Researcher: The target is the crossover junction endodeoxyribonuclease RusA, and the binder is a 67-residue minibinder.
Target sequence: MITLVLPFPPSMNTYWRNLNGRTLLSAKGRRYKSEVIAAVYEQLKKKPKPITDNVAVKVEFYPPNNIRRDMDNYFKALFDSLTTAGVWVDDSQIKRIESDWLNDNKGMVLISICEKAA
Starting binder: QHHYEEDKEELRKDFLEMFNEFYEEIVEEFKEYVSDGGDEEELEEFLEFFPYLLKLARRVLKRLEKQ

This is the structural model for those sequences.
Amino acid sequence: MITLVLPFPPSMNTYWRNLNGRTLLSAKGRRYKSEVIAAVYEQLKKKPKPITDNVAVKVEFYPPNNIRRDMDNYFKALFDSLTTAGVWVDDSQIKRIESDWLNDNKGMVLISICEKAA
Amino acid sequence: QHHYEEDKEELRKDFLEMFNEFYEEIVEEFKEYVSDGGDEEELEEFLEFFPYLLKLARRVLKRLEKQ
Repeated sequence: MITLVLPFPPSMNTYWRNLNGRTLLSAKGRRYKSEVIAAVYEQLKKKPKPITDNVAVKVEFYPPNNIRRDMDNYFKALFDSLTTAGVWVDDSQIKRIESDWLNDNKGMVLISICEKAA
Repeated sequence: QHHYEEDKEELRKDFLEMFNEFYEEIVEEFKEYVSDGGDEEELEEFLEFFPYLLKLARRVLKRLEKQ
């Protein structure tokens, strides 16, 4: 089981941008992804070995302020960034998500990742 | 225990490889913006990101050394 404390992700609506019909990372997306890569190395203290089995995740969102947000907009940036950081091979490995929204001003997300045996 | 320093060196090298791959991807996106006529604001955002990314890499390397 892996547990990570990460910055609060940007909304999927601001993580990507379009240029000439192509989807690219936004400025916020680039910064977020770089912060996730940093956090993975800083917190695991060992070479990331991508999980290849199916996974179950528990995600606790701690938004930075009280503005209204739809929880489902915040998973994609988080999972895409963890994929790039080498925590798993691909987002399709995620077979179970448990999530909570905790209204305080911490501005973070706590994610726990468990392998699911075959 | 005799692998401790070797493990830390491998971790730093692996981070630098990941960092370099990410950096190269951002450079390629920057070249695409220049080639496709990306607006000035977009190009400025790319230029601001590179110093930020280098600062972040220094932070990580320092933290990996302290462990």
All structures and binding outcomes discussed here are computed predictions; none has been measured in a laboratory.

Researcher: Start with binder Met18 to Phe, on helix 1. Does this edit reduce predicted binding to the target?

Modeller: No, predicted binding holds at about the same level, so the starting binder remains the best design so far. Met18 rests against the target's Tyr41. Phe18 still touches Tyr41 and also reaches Ile37, Thr84 and Ala85. The larger aromatic ring probably finds more surface, but the added contacts bring no expected gain, and they don't show why.

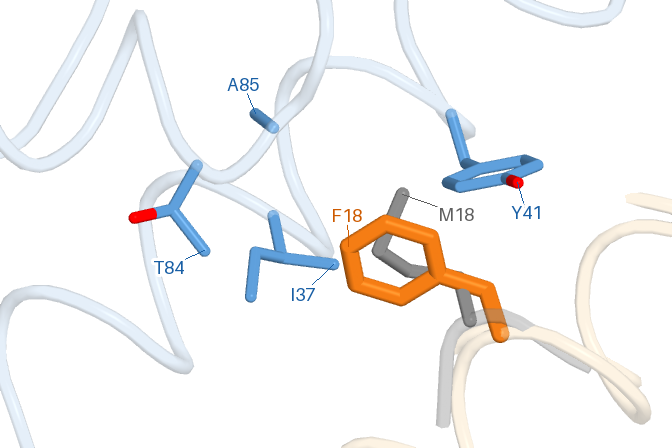
Met18 to Phe on the binder, with the old side chain in gray, the new one in orange and the target's Ile37, Tyr41, Thr84 and Ala85 in blue. Dashes in these pictures mark polar contacts in a single prediction; the text follows the consensus of the predictions, so the two can differ.

Researcher: Next is Leu64 to Ala, near the end of the binder's helix 2. Does it make this a better binder, by prediction?

Modeller: No, a worse one, so the edit is dropped. Leu64 has only a marginal contact with the target's Tyr41, and Ala64 has no lasting contact at all. Farther away, the binder's Tyr33 also loses its contact with the target's Leu24. A likely reason is that alanine is too small to offer much greasy surface here.

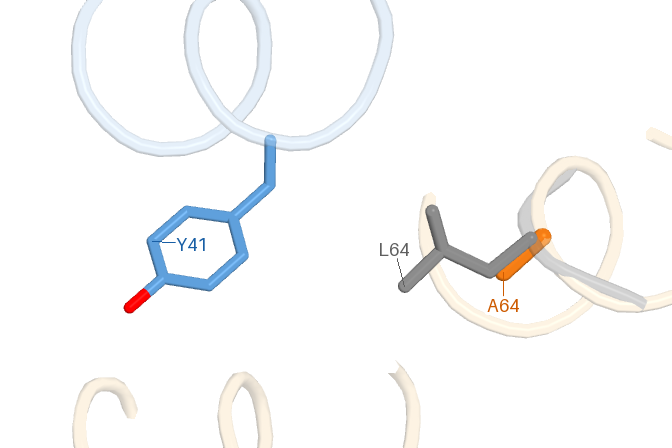
Leu64 to Ala on the binder, beside the target's Tyr41.

Researcher: How would Leu56 to Pro, in the middle of helix 2, change the predicted interaction with the target?

Modeller: It would weaken it severely, and the best design so far is unchanged. Leu56 lies against the target's Ser34, Glu35 and Ala38. With Pro56, the model no longer places this part of the binder with confidence, so its new contacts can't be read. Proline fits poorly inside a helix, so the edit probably disturbs helix 2 itself as well as removing a leucine.

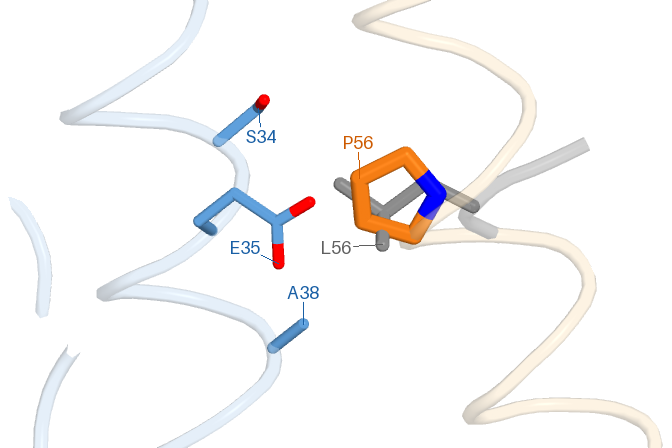
Leu56 to Pro on the binder, with the target's Ser34, Glu35 and Ala38.

Researcher: Val60 to Ile is a small change, one helix turn further along. Describe its predicted binding consequence.

Modeller: Decline. The starting binder is kept. Val60 touches the target's Ala38 and Glu42, whereas Ile60 keeps only Ala38. Nearby, the binder's Arg59 loses its salt bridge with Glu42. Isoleucine is just one carbon larger than valine, but that extra bulk may be enough to unsettle a close fit.

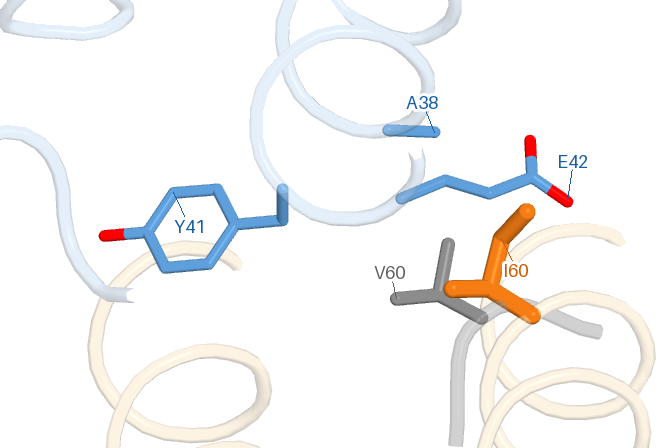
Val60 to Ile on the binder, with the target's Ala38, Tyr41 and Glu42.

Researcher: Now the last residue, Gln67 to Ala, in the loop after helix 2. What is the predicted verdict: tighter, looser or same binding?

Modeller: Same, or close to it, so the best design so far doesn't change. Gln67 touches the target's Lys45, and Ala67 still does. The binder's Arg63 also gains a hydrogen bond to Lys45 through its backbone. The polar end of Gln67 seems to contribute little in this version of the binder.

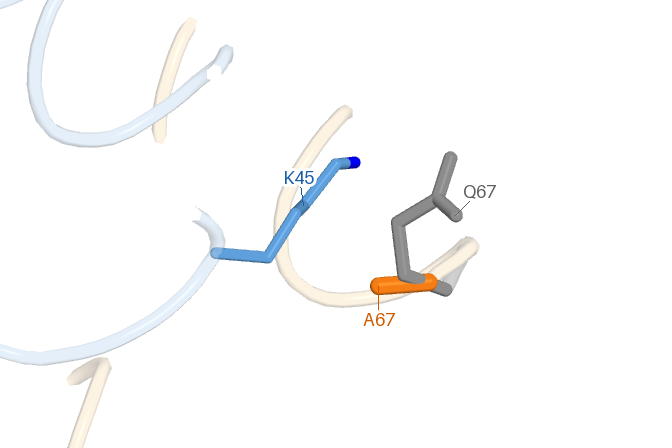
Gln67 to Ala on the binder, with the target's Lys45.

Researcher: This round has three edits together: Met18 to Phe on helix 1, with Phe46 to Asn and Tyr52 to Met on helix 2. Do they leave predicted binding intact?

Modeller: No, they impair it badly, and none is carried forward. Phe18 reaches Ile37 and Thr84 in place of Tyr41. Asn46 swaps Phe46's contact with the target's Arg30 for a hydrogen bond to it. Met52 still touches Arg31 but loses Tyr52's contact and hydrogen bond with Glu35. Elsewhere, the binder's Tyr33 loses Leu24, and Arg59 loses its salt bridge with Glu35. Met18 to Phe was roughly neutral alone, so the harm probably comes from the helix 2 edits or from the combination. The round can't separate those two.

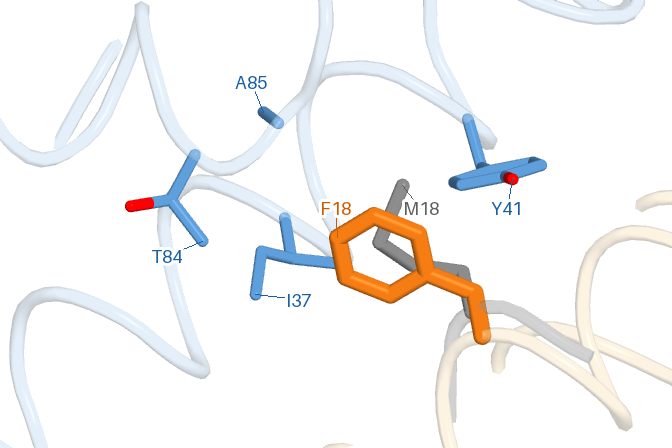
Met18 to Phe on the binder, from the round that also changes Phe46 and Tyr52, with the target's Ile37, Tyr41, Thr84 and Ala85.

Researcher: Back to position 64, this time Leu64 to Ile. Does it reduce predicted binding?

Modeller: No, it increases it, and the binder with Ile64 becomes the best design so far. The contacts explain little of this. Ile64 meets the target's Tyr41 as marginally as Leu64 did. Gln67 gains a side-chain hydrogen bond to the backbone of Glu42, but Leu11 loses Lys45 and Lys46, and Tyr33 loses Leu24. That last loss also appeared with Ala64, so it doesn't set the two outcomes apart. What does differ is that isoleucine keeps the greasy bulk that alanine lacks.

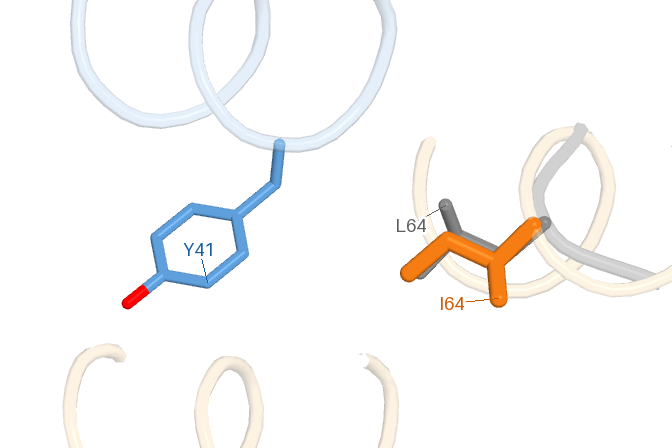
Leu64 to Ile on the binder, beside the target's Tyr41.

Researcher: On that new background, take Glu28 to Lys on helix 1 with Leu56 to Phe and Arg59 to Met on helix 2. Do they make a better binder, by prediction?

Modeller: No, a far worse one, so the Ile64 design stands. Glu28 had no lasting contact with the target. Leu56 touched Ser34, Glu35 and Ala38, while Arg59 formed salt bridges with Glu35 and Glu42. None of the three new side chains is placed confidently, so their contacts say nothing reliable. Methionine can't replace arginine's positive charge beside two glutamates, which may contribute, but the edits can't be judged separately.

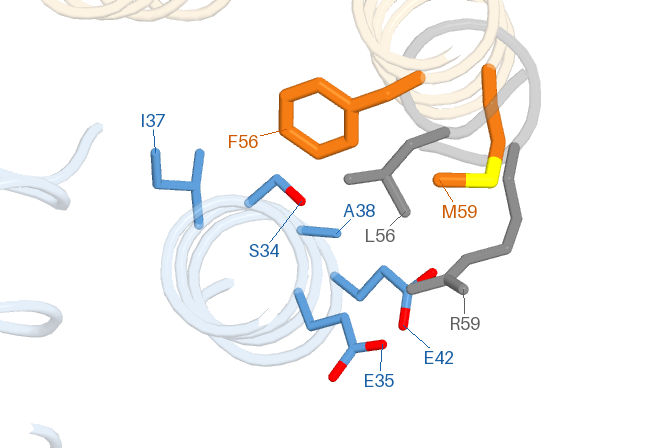
Leu56 to Phe and Arg59 to Met on the binder, with the target's Ser34, Glu35, Ile37, Ala38 and Glu42.

Researcher: How would Phe15 to Leu on helix 1, together with Val60 to Trp and Arg63 to Ile on helix 2, change the predicted interaction?

Modeller: They would weaken it greatly, and all three are set aside. Phe15 sits on the target's Tyr41, Val60 on Ala38 and Glu42, and Arg63 against Glu42. The replacements have no reliable placement. Tryptophan is much larger than valine and may not fit where Val60 sits, but the blame can't be assigned to any one edit.

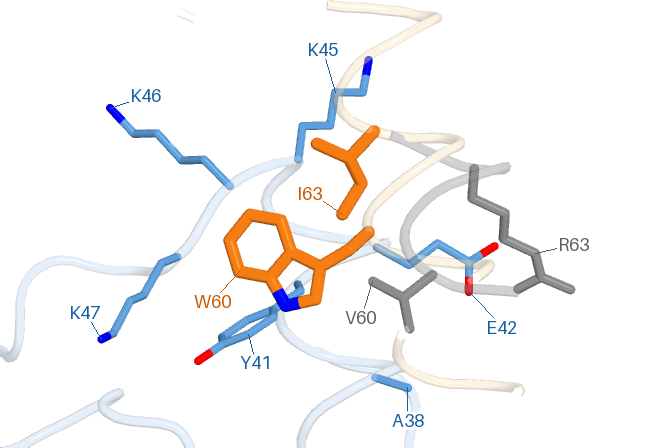
Val60 to Trp and Arg63 to Ile on the binder, with the target's Ala38, Tyr41, Glu42, Lys45, Lys46 and Lys47.

Researcher: Val60 to Ile again, now with Ile64 in place. What is the predicted consequence?

Modeller: Decline. The best design so far keeps Val60. Ile60 touches the target's Ala38 and Tyr41 but gives up Glu42, the same contact lost when this edit was made in the starting binder. Asp14 gains a salt bridge with Lys47 and Tyr52 gains Ser34, yet Asp14 loses Tyr41 and Met18 loses Ala85. The extra carbon again seems to disturb the fit.

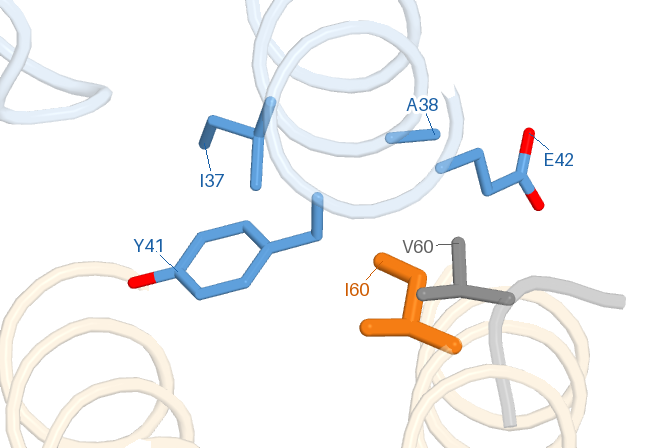
Val60 to Ile on the binder carrying Ile64, with the target's Ile37, Ala38, Tyr41 and Glu42.

Researcher: Another three: Asp7 to Leu on helix 1, with Glu45 to Ser and Leu53 to Met on helix 2. Tighter, looser or same, by prediction?

Modeller: Looser, so none is kept. Asp7 touched the target's Lys46, and Leu7 has no steady partner. Ser45 trades Glu45's contact with Ala27 for a hydrogen bond to Arg30. Leu53's slight contact with Ser34 disappears with Met53. Phe22 gains Leu25, but Gln67 loses its hydrogen bond to the backbone of Glu42. Removing two negative charges near a lysine-rich and arginine-rich target is a plausible cost, though the edits aren't isolated.

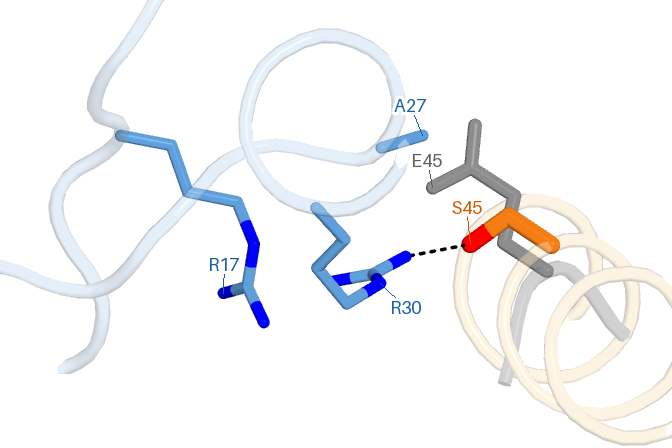
Glu45 to Ser on the binder, with the target's Arg17, Ala27 and Arg30.

Researcher: Arg59 to Thr on helix 2, alone this time. Does it leave predicted binding intact?

Modeller: No, it impairs it, and Arg59 stays. Arg59 forms salt bridges with the target's Glu35 and Glu42, while Thr59 only grazes Glu42. Asp14 also loses Tyr41, and both Tyr52 and Leu56 lose contact with Glu35. Threonine is short and uncharged, so it can't replace those salt bridges, which likely accounts for much of the drop.

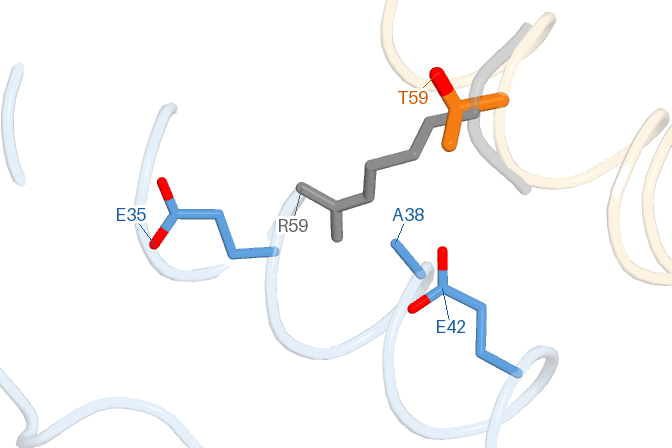
Arg59 to Thr on the binder, with the target's Glu35, Ala38 and Glu42.

Researcher: Met18 to Leu and Glu32 to Asp on helix 1, plus Leu53 to Ile on helix 2. Do these reduce predicted binding?

Modeller: No, it holds at about the same level, and the best design so far is unchanged. Leu18 keeps Met18's contact with the target's Ala85 but exchanges Tyr41 for Ile37. Asp32 preserves Glu32's salt bridge with Arg22, and Ile53 sits more firmly on Ser34 than Leu53 did. Tyr52 loses a contact with Glu35. All three edits keep the general character of the side chain, which may be why little changes overall.

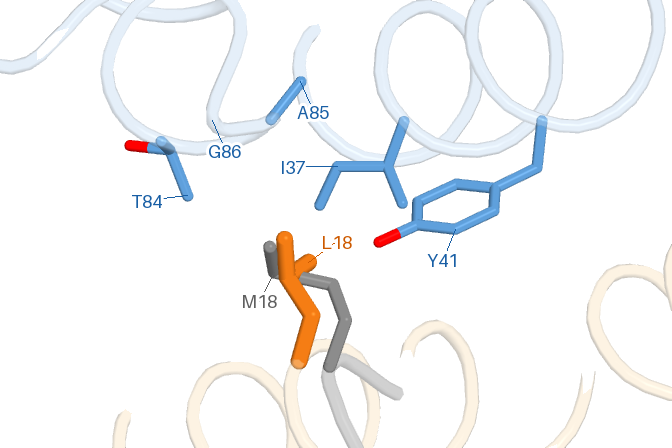
Met18 to Leu on the binder, with the target's Ile37, Tyr41, Thr84, Ala85 and Gly86.

Researcher: Glu48 to Asp on helix 2. Does that make a better binder, by prediction?

Modeller: No, it's no different, so Glu48 remains. Glu48 only just meets the target's Arg31, and so does Asp48. The negative charge is retained, and a contact this slight probably has little influence either way.

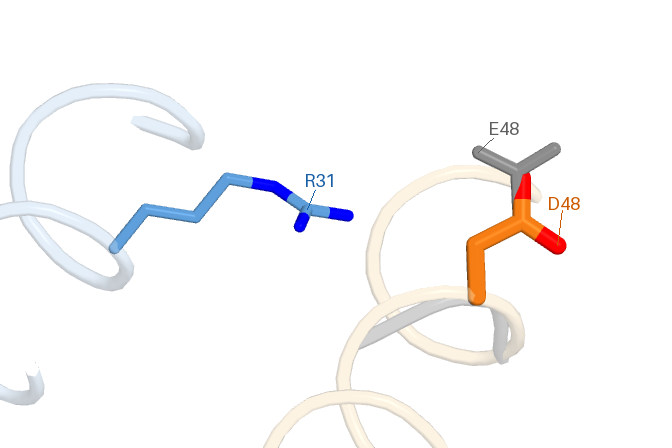
Glu48 to Asp on the binder, with the target's Arg31.

Researcher: Three edits along helix 1: Phe22 to Gln, Glu29 to Asp and Glu32 to Gln. How would they change the predicted interaction?

Modeller: They would strengthen it, and all three join Ile64 in the best design so far. Gln22 keeps Phe22's contact with the target's Ile37 but drops Lys33 and Ser34. Asp29 exchanges a contact with Leu24 for a salt bridge with Arg30. Gln32 replaces Glu32's salt bridge with Arg22 by a hydrogen bond, and adds Leu24. Nearby, Glu25 gains a salt bridge with Arg30, while Tyr33 gains Leu24 and a side-chain hydrogen bond to the backbone of Leu25. On helix 2, Glu42 loses a contact with Arg17, Glu45 loses Ala27 and Phe46 loses Arg30. The new polar and charged pairings may outweigh those losses, but no single edit can take the credit.

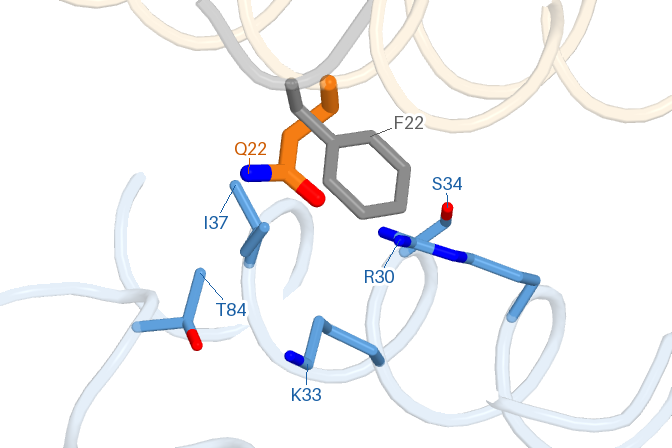
Phe22 to Gln on the binder, with the target's Arg30, Lys33, Ser34, Ile37 and Thr84.

Researcher: Val60 to Ile once more, on this latest background. A verdict on the predicted consequence?

Modeller: Decline, and a large one. Val60 is retained. Ile60 again touches the target's Ala38 and Tyr41 and again loses Glu42. Leu56 gains Ala38, but Asp14 loses Tyr41, Gln32 loses Leu24 and Tyr33 loses Leu19. The added bulk looks unwelcome on all three backgrounds.

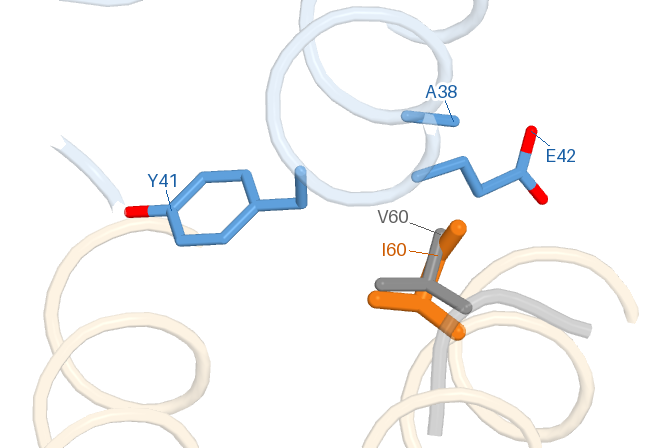
Val60 to Ile on the binder carrying Gln22, Asp29, Gln32 and Ile64, with the target's Ala38, Tyr41 and Glu42.

Researcher: Which design is the overall best?

Modeller: The one with Phe22 to Gln, Glu29 to Asp, Glu32 to Gln and Leu64 to Ile. It is predicted to be far better than the starting binder.
Final binder: QHHYEEDKEELRKDFLEMFNEQYEEIVEDFKQYVSDGGDEEELEEFLEFFPYLLKLARRVLKRIEKQ

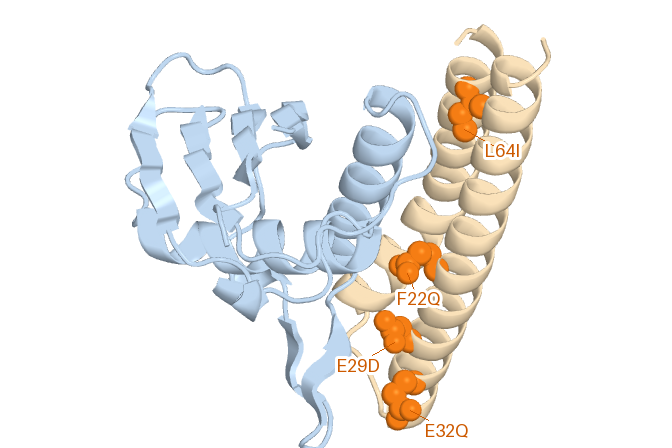
The whole final complex, with the target in pale blue, the binder in pale orange and the side chains that differ from the start as orange spheres.

Researcher: So what does this target want from a binder?

Modeller: The predictions favor two helices that combine greasy contacts with well-placed charges. On helix 2, they favor valine at 60, against the target's Ala38 and Glu42. Isoleucine there lowers the prediction every time, and tryptophan appears only in a failed combination. Position 56 suits leucine. Proline is very damaging, while phenylalanine was tested only alongside other edits. Position 59 favors arginine, whose positive charge suits Glu35 and Glu42. Position 64 favors isoleucine over leucine, and leucine over alanine, though the contacts barely explain that order.

On helix 1, acidic residues such as Glu10, Asp14, Glu25 and Asp29 pair with the target's lysines and arginines. Gln22, Asp29 and Gln32 are favored as a set, with their separate shares unknown. Tyr33 adds contacts with Arg17, Leu19 and Leu24. Position 18 looks tolerant: phenylalanine alone changes little, and leucine was neutral in company. Glu48 to Asp is also neutral, as was Gln67 to Ala in the starting binder.

What the predictions warn against is proline within helix 2, extra bulk at 60 and the loss of arginine at 59. Replacing Phe46 and Tyr52 together also looks risky, though that round never separated them. And a longer list of contacts doesn't guarantee a better prediction, as Phe18 shows.